Engineer: The target is a nucleotidyltransferase family protein from Luteipulveratus sp. YIM 133132.

Target sequence: MRPSIALRRHRAEAERVAARHRAVEMRVFGSVAWGEDRPGSDLDLLASFAPDASLFDQVELAQELEDLLGVRVDVVSAAAQGPAPTSSAPPPSRGDRRPC

Starting minibinder sequence: SRFMEYMLRLFELRERLAEVKITDPRLRRSAELFYKRLRRYFEAGPSIPMSEYERLVKDFEEFVEIVEAAQ

Analyst: All structures and binding changes here are computed predictions, unconfirmed by measurement.

Engineer: Is mutating the binder's arginine 14 to glycine predicted to strengthen or weaken binding?

Analyst: Neither; predicted binding stays about the same, so the starting design stays. Position 14, in helix 1, makes no lasting target contact with either residue. Binder Tyr41 and Ile48 pick up contact with target Ala80, without evident benefit.

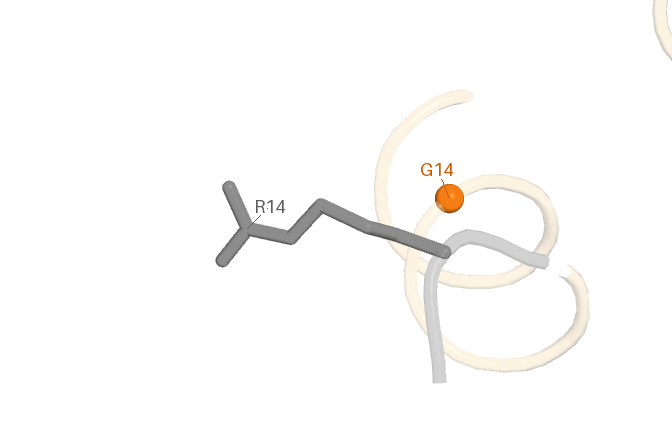
Arginine 14 (gray) to glycine (orange), with no target residue (otherwise blue) near enough to draw. Only one of the repeated predictions is pictured each time, with dashes for its possible hydrogen bonds; a bond that most other predictions lack is treated as absent in the text.

Engineer: What would you expect from glutamate 32 to glutamine with arginine 55 to lysine?

Analyst: Probably much weaker binding. In helix 2, Glu32 forms a salt bridge with target Arg72, while Arg55 in helix 3 grazes target Pro51 and Ala53. The variant cannot be placed reliably on the target, so its contacts cannot explain the loss.

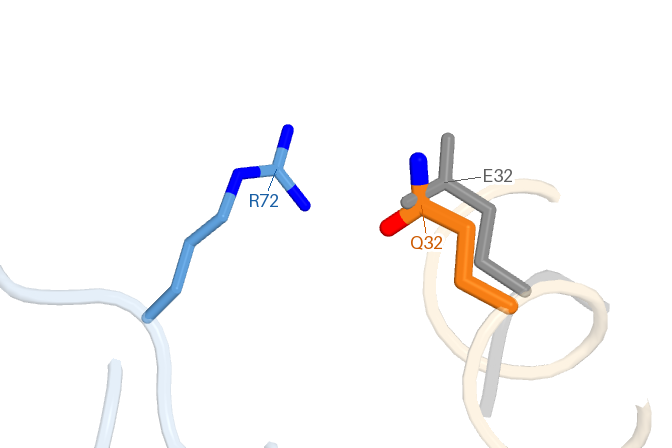
Glutamate 32 to glutamine, overlaid on the earlier pose beside target Arg72.

Engineer: Where does arginine 26 to glutamate with glutamate 62 to lysine stand against the best design so far?

Analyst: Far behind in predicted binding, with no dependable bound arrangement. Binder Arg26, in helix 2, lies against target Gln63 and pairs with target Asp67; binder Glu62, in helix 3, touches target Phe56. A glutamate at 26 may repel Asp67, though this trial does not separate the mutations.

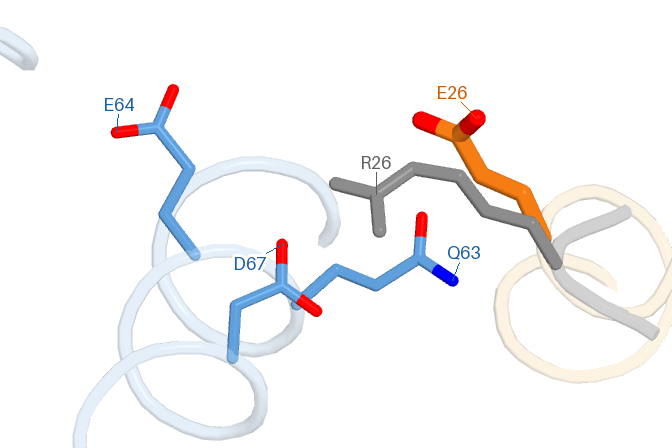
Arginine 26 to glutamate, overlaid on the earlier pose near target Gln63, Glu64 and Asp67.

Engineer: Is arginine 26 to tyrosine tolerated without loss of affinity?

Analyst: No, predicted affinity falls sharply, and the binder's placement becomes uncertain. This mutation stands alone, so Arg26 itself matters. Tyrosine is large but uncharged, which suggests that bulk cannot replace the salt bridge to target Asp67.

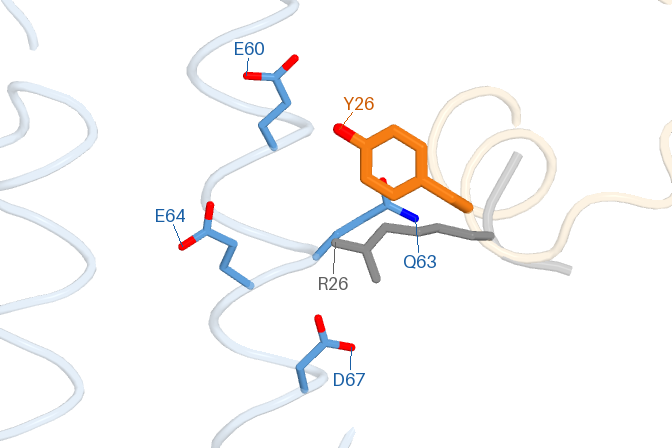
Arginine 26 to tyrosine, overlaid on the earlier pose near target Glu60, Gln63, Glu64 and Asp67.

Engineer: Could arginine 26 to glutamate with phenylalanine 63 to tyrosine weaken the interaction?

Analyst: Yes, it is predicted to weaken it greatly, leaving no trustworthy pose. The charge facing target Asp67 is again reversed, and binder Phe63, which rests on target Phe56 from helix 3, gains a polar hydroxyl. Either could contribute.

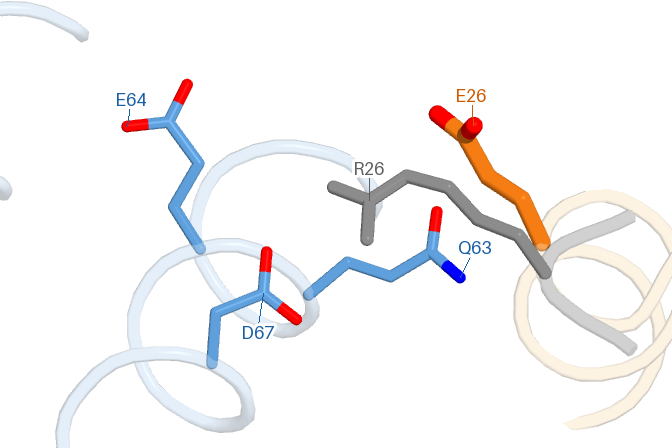
Arginine 26 to glutamate, superimposed on the earlier pose with target Gln63, Glu64 and Asp67.

Engineer: Does glutamate 12 to alanine with arginine 37 to asparagine bind less well than the best design so far?

Analyst: No, it is predicted to bind far better, and both mutations carry forward. Position 12, in helix 1, has no steady target contact before or after. In helix 2, Asn37 keeps arginine's hydrogen bond to target Gln58 and adds packing against target Leu55. Binder Leu33 also gains target Gln63, and binder Tyr41 gains target Ala80. A shorter, uncharged residue at 37 may seat the helix better, but its effect is not isolated.

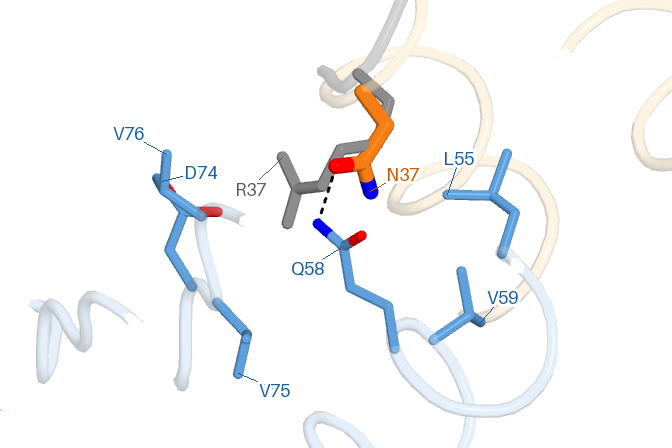
Arginine 37 to asparagine among target Leu55, Gln58, Val59 and Asp74.

Engineer: Is arginine 40 to tyrosine predicted to strengthen or weaken binding?

Analyst: It is predicted to weaken it. Both residues reach target Val76 from helix 2, and binder Arg29 even gains a salt bridge to target Asp74. The contacts do not explain the decline.

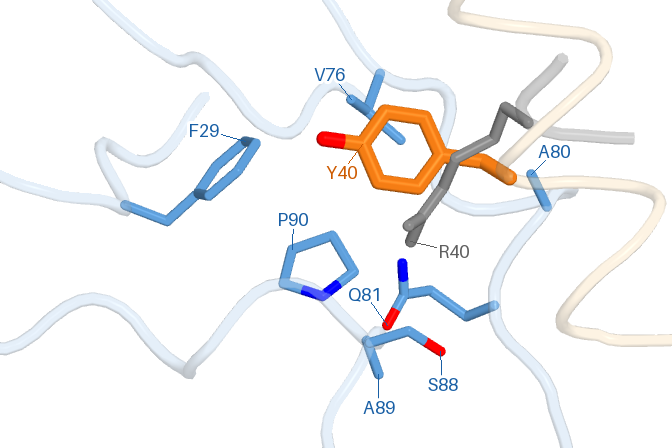
Arginine 40 to tyrosine near target Val76, Ala80 and Gln81.

Engineer: What would you expect arginine 29 to glutamate to do?

Analyst: Probably weaken binding severely; no convincing complex emerges. Arg29, in helix 2, lies against the target's Gln63 and Arg72, pairs with its Glu66 and hydrogen-bonds to its Val73 backbone. Glutamate would remove the like-charge pairing with Arg72, but losing both bonds and facing Glu66 with an acid presumably costs more.

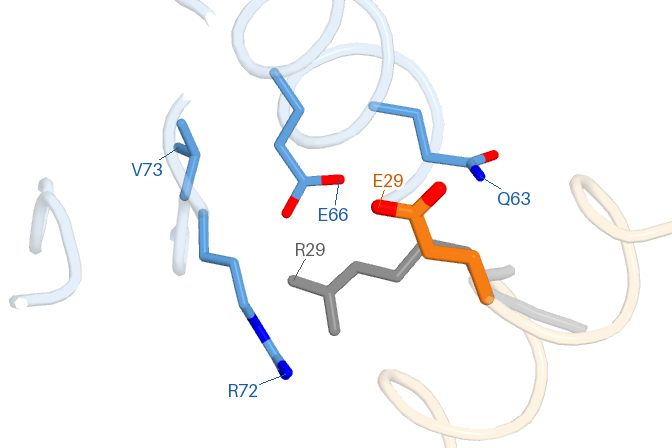
Arginine 29 to glutamate, overlaid on the earlier pose with target Gln63, Glu66, Arg72 and Val73.

Engineer: Where does arginine 55 to lysine with glutamate 62 to lysine stand?

Analyst: Ahead of the best design so far in predicted binding, so both are kept. Position 55's hydrogen bond moves from the backbone of target Ala53 to that of Pro51, and Lys62 touches target Phe56 as glutamate did. Neither clearly explains the gain. Both appeared in earlier losing pairs, so a poor pair need not condemn each member.

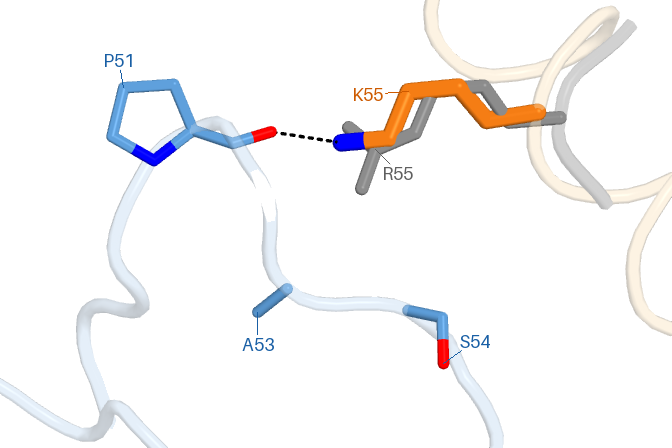
Arginine 55 to lysine beside target Pro51, Ala53 and Ser54.

Engineer: Is asparagine 37 to serine with lysine 62 to tyrosine tolerated?

Analyst: No, predicted affinity drops. Ser37 only brushes target Leu55 and Gln58, giving up asparagine's packing and hydrogen bond, while Tyr62 still meets target Phe56. Serine may be too small, although the tyrosine could share the blame.

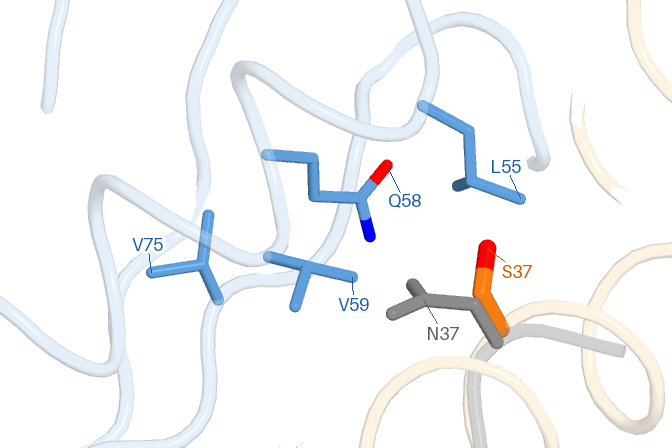
Asparagine 37 to serine near target Leu55, Gln58, Val59 and Val75.

Engineer: Could arginine 29 to leucine with isoleucine 66 to alanine weaken the interaction?

Analyst: Yes, a large loss is predicted, with no reliable placement. Leucine cannot reproduce arginine's bonds to target Glu66 and Val73, and alanine shortens a helix 3 side chain that covers target Phe56. Both are plausible costs.

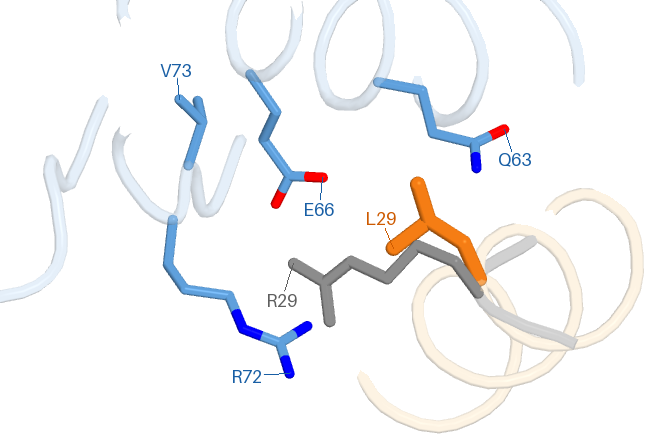
Arginine 29 to leucine, overlaid on the earlier pose with target Gln63, Glu66, Arg72 and Val73.

Engineer: Does arginine 26 to tyrosine with tyrosine 41 to valine bind less well?

Analyst: Yes, less well in the prediction. Tyr26 retains the packing and backbone hydrogen bond with target Gln63 but lacks the salt bridge to target Asp67. Val41, in helix 2, no longer holds contact with target Ala80. Either loss could matter.

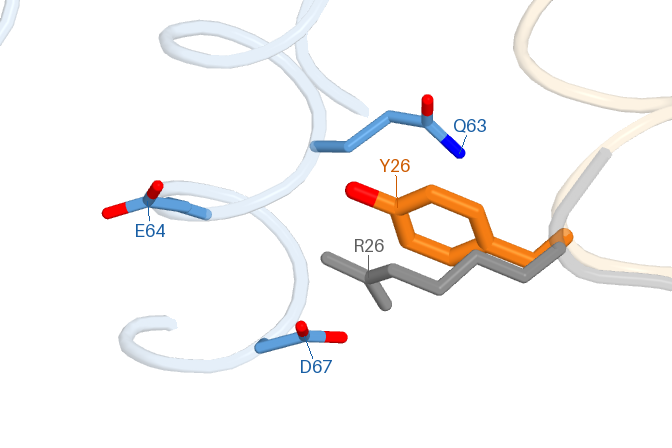
Arginine 26 to tyrosine beside target Gln63, Glu64 and Asp67.

Engineer: Is asparagine 37 to valine predicted to strengthen or weaken binding?

Analyst: It is predicted to strengthen it, giving a new best design so far. Valine gives up the hydrogen bond to target Gln58 but stays against target Leu55, which binder Leu56 now also touches. Nonpolar packing seems worth more here than that bond.

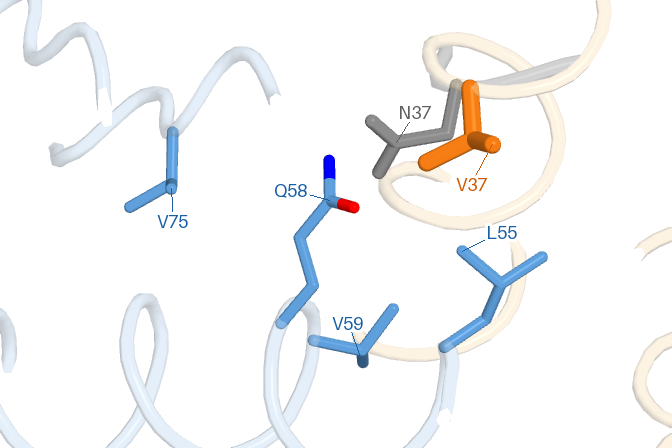
Asparagine 37 to valine among target Leu55, Gln58, Val59 and Val75.

Engineer: What would you expect from tyrosine 41 to asparagine with aspartate 59 to glutamate?

Analyst: Probably far weaker binding. Asn41 scarcely reaches target Ala80. In helix 3, Glu59 keeps its packing and hydrogen bond with target Leu55 but trades target Phe56 for Ser54. Binder Leu33 also loses target Gln63. The fit seems to loosen in several places, with neither mutation singled out.

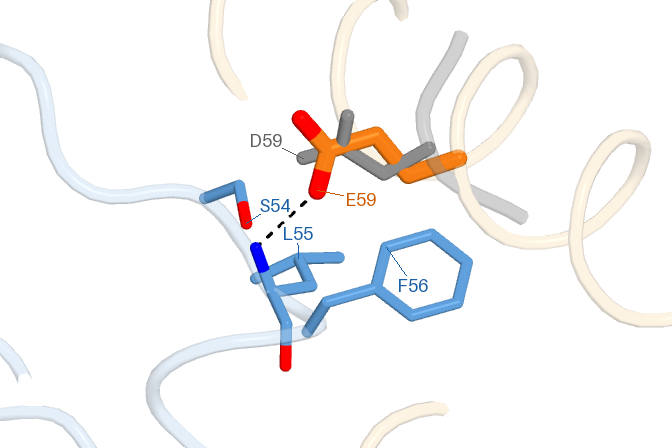
Aspartate 59 to glutamate beside target Ser54, Leu55 and Phe56.

Engineer: Where does valine 37 to isoleucine stand against the best design so far?

Analyst: Ahead in predicted binding, and it carries forward. The side chain's packing shifts from target Leu55 to Gln58, and binder Glu52 gains contact with target Ala79. One extra carbon may fill the space better while keeping it nonpolar.

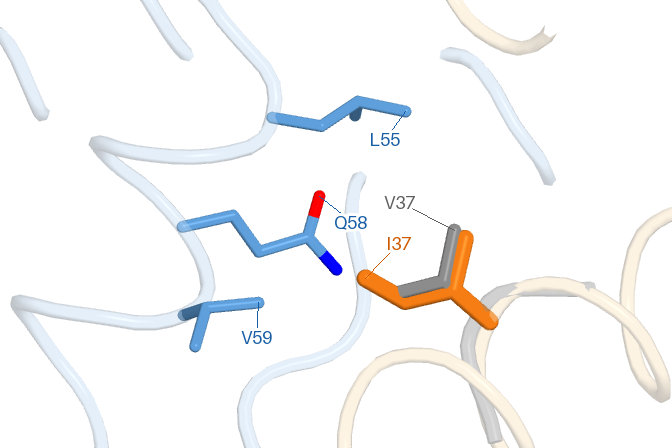
Valine 37 to isoleucine near target Leu55, Gln58 and Val59.

Engineer: Is tyrosine 41 to arginine with glutamate 52 to threonine tolerated?

Analyst: No, it is expected to lose affinity. Arg41 still meets target Ala80, but Thr52, in helix 3, loses target Ala79, and the binder's loop residue Ile48 loses target Ala80. Thinner coverage of that target loop may be responsible.

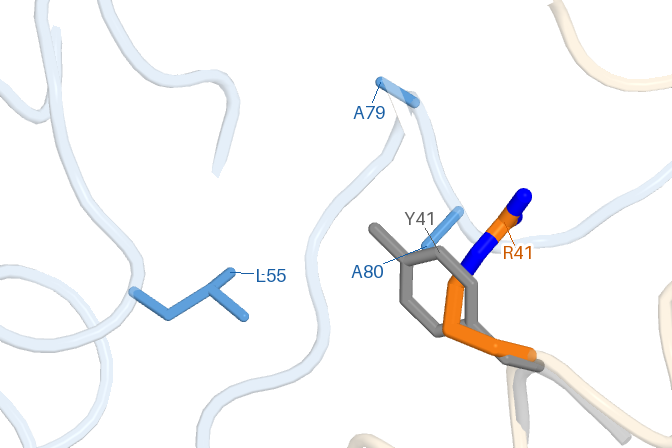
Tyrosine 41 to arginine near target Leu55, Ala79 and Ala80.

Engineer: Could glutamate 32 to serine weaken the interaction?

Analyst: Unlikely; predicted binding stays similar, and the mutation is not kept. Serine drops the salt bridge to target Arg72 and makes no replacement contact. That bridge looks dispensable, so its loss alone is a poor explanation for the earlier trial with glutamine here.

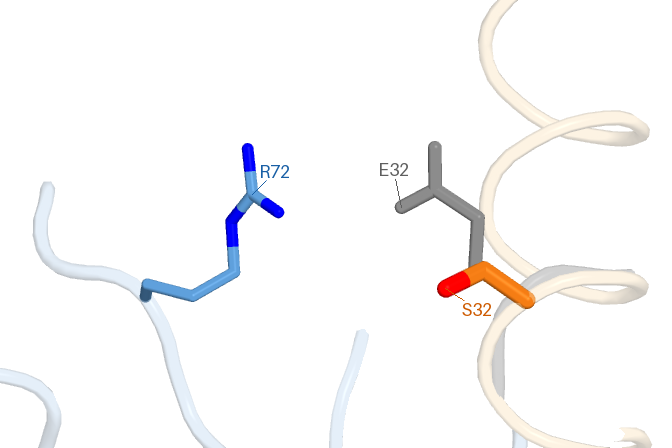
Glutamate 32 to serine beside target Arg72.

Engineer: Does arginine 26 to isoleucine with leucine 33 to methionine bind less well?

Analyst: Yes, modelled binding is weaker. Met33, in helix 2, meets target Val59, Ala62 and Gln63 as leucine does. Ile26 keeps the backbone hydrogen bond to target Gln63 but loses the packing there and the bridge to target Asp67. Elsewhere, binder Ile37 gains target Leu55, and binder Lys36 nears the like-charged target Arg72. The missing bridge fits the other trials at 26, but is not isolated.

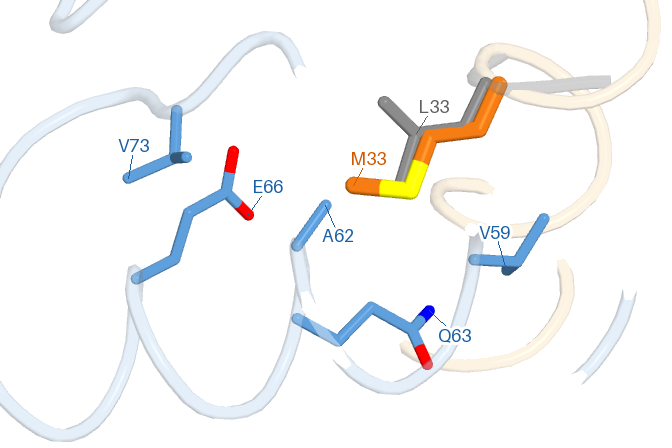
Leucine 33 to methionine among target Val59, Ala62, Gln63, Glu66 and Val73.

Engineer: Is aspartate 59 to threonine with phenylalanine 63 to tryptophan predicted to strengthen or weaken binding?

Analyst: It is predicted to weaken it greatly. Both positions still touch target Phe56, but Thr59 lacks aspartate's hydrogen bond to the target's Leu55 backbone. Binder Phe34 loses target Leu55, and binder Lys55 loses its backbone partner, by now target Ala53. The missing bonds or tryptophan's bulk could unsettle this patch.

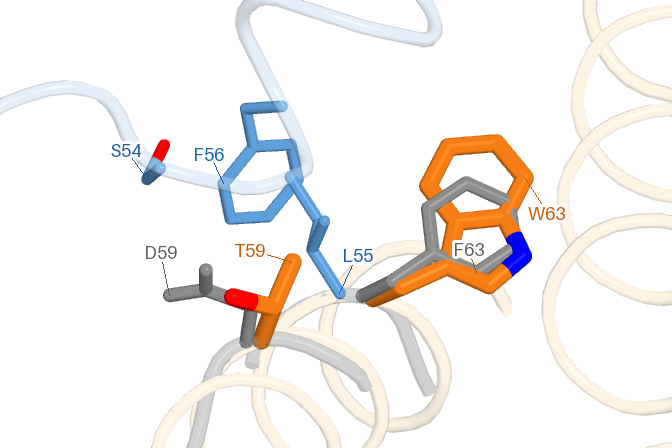
Aspartate 59 to threonine and phenylalanine 63 to tryptophan beside target Ser54, Leu55 and Phe56.

Engineer: Which design is best overall?

Analyst: The one carrying glutamate 12 to alanine, arginine 37 to isoleucine, arginine 55 to lysine and glutamate 62 to lysine. It is predicted to bind far better than the start, with a confidently modelled interface.

Final sequence: SRFMEYMLRLFALRERLAEVKITDPRLRRSAELFYKILRRYFEAGPSIPMSEYEKLVKDFEKFVEIVEAAQ

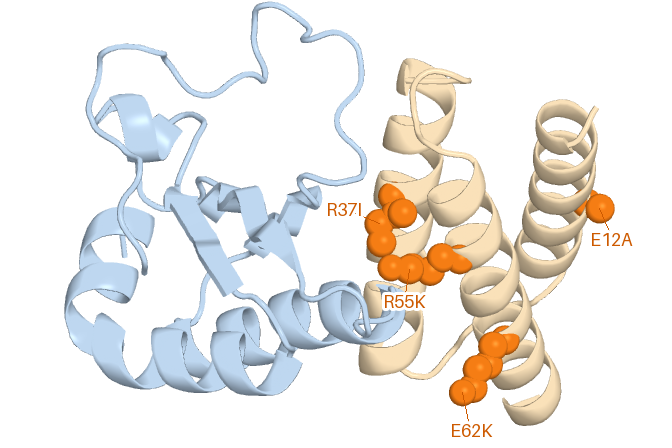
The whole final complex, with the target pale blue, the binder pale orange and side chains differing from the start as orange spheres.

Engineer: What does this target want from a binder?

Analyst: The predictions favor a nonpolar center on helices 2 and 3 with polar anchors around it. Binder Leu33, Phe34, Leu56, Phe63 and Ile66 cover the target's Leu55, Phe56 and Val59. At binder position 37, a medium-sized nonpolar side chain fares best, with isoleucine ahead of valine and valine ahead of asparagine.

The favored anchors are binder Arg26 and Arg29, facing target Asp67 and Glu66, and binder Asp59, bonded to the target's Leu55 backbone. Binder Tyr41, Ile48 and Glu52 cover the target's Ala79 and Ala80 loop. Lysines at binder positions 55 and 62 are favored as a pair, while 14 tolerates glycine and 32 serine.

The predictions argue against replacing binder Arg26 or Arg29, especially with acids, and against tyrosine at 40. With less certainty, since these mutations came in pairs, they also disfavor serine at 37, replacing Tyr41 or Asp59, enlarging Phe63 and shrinking Ile66.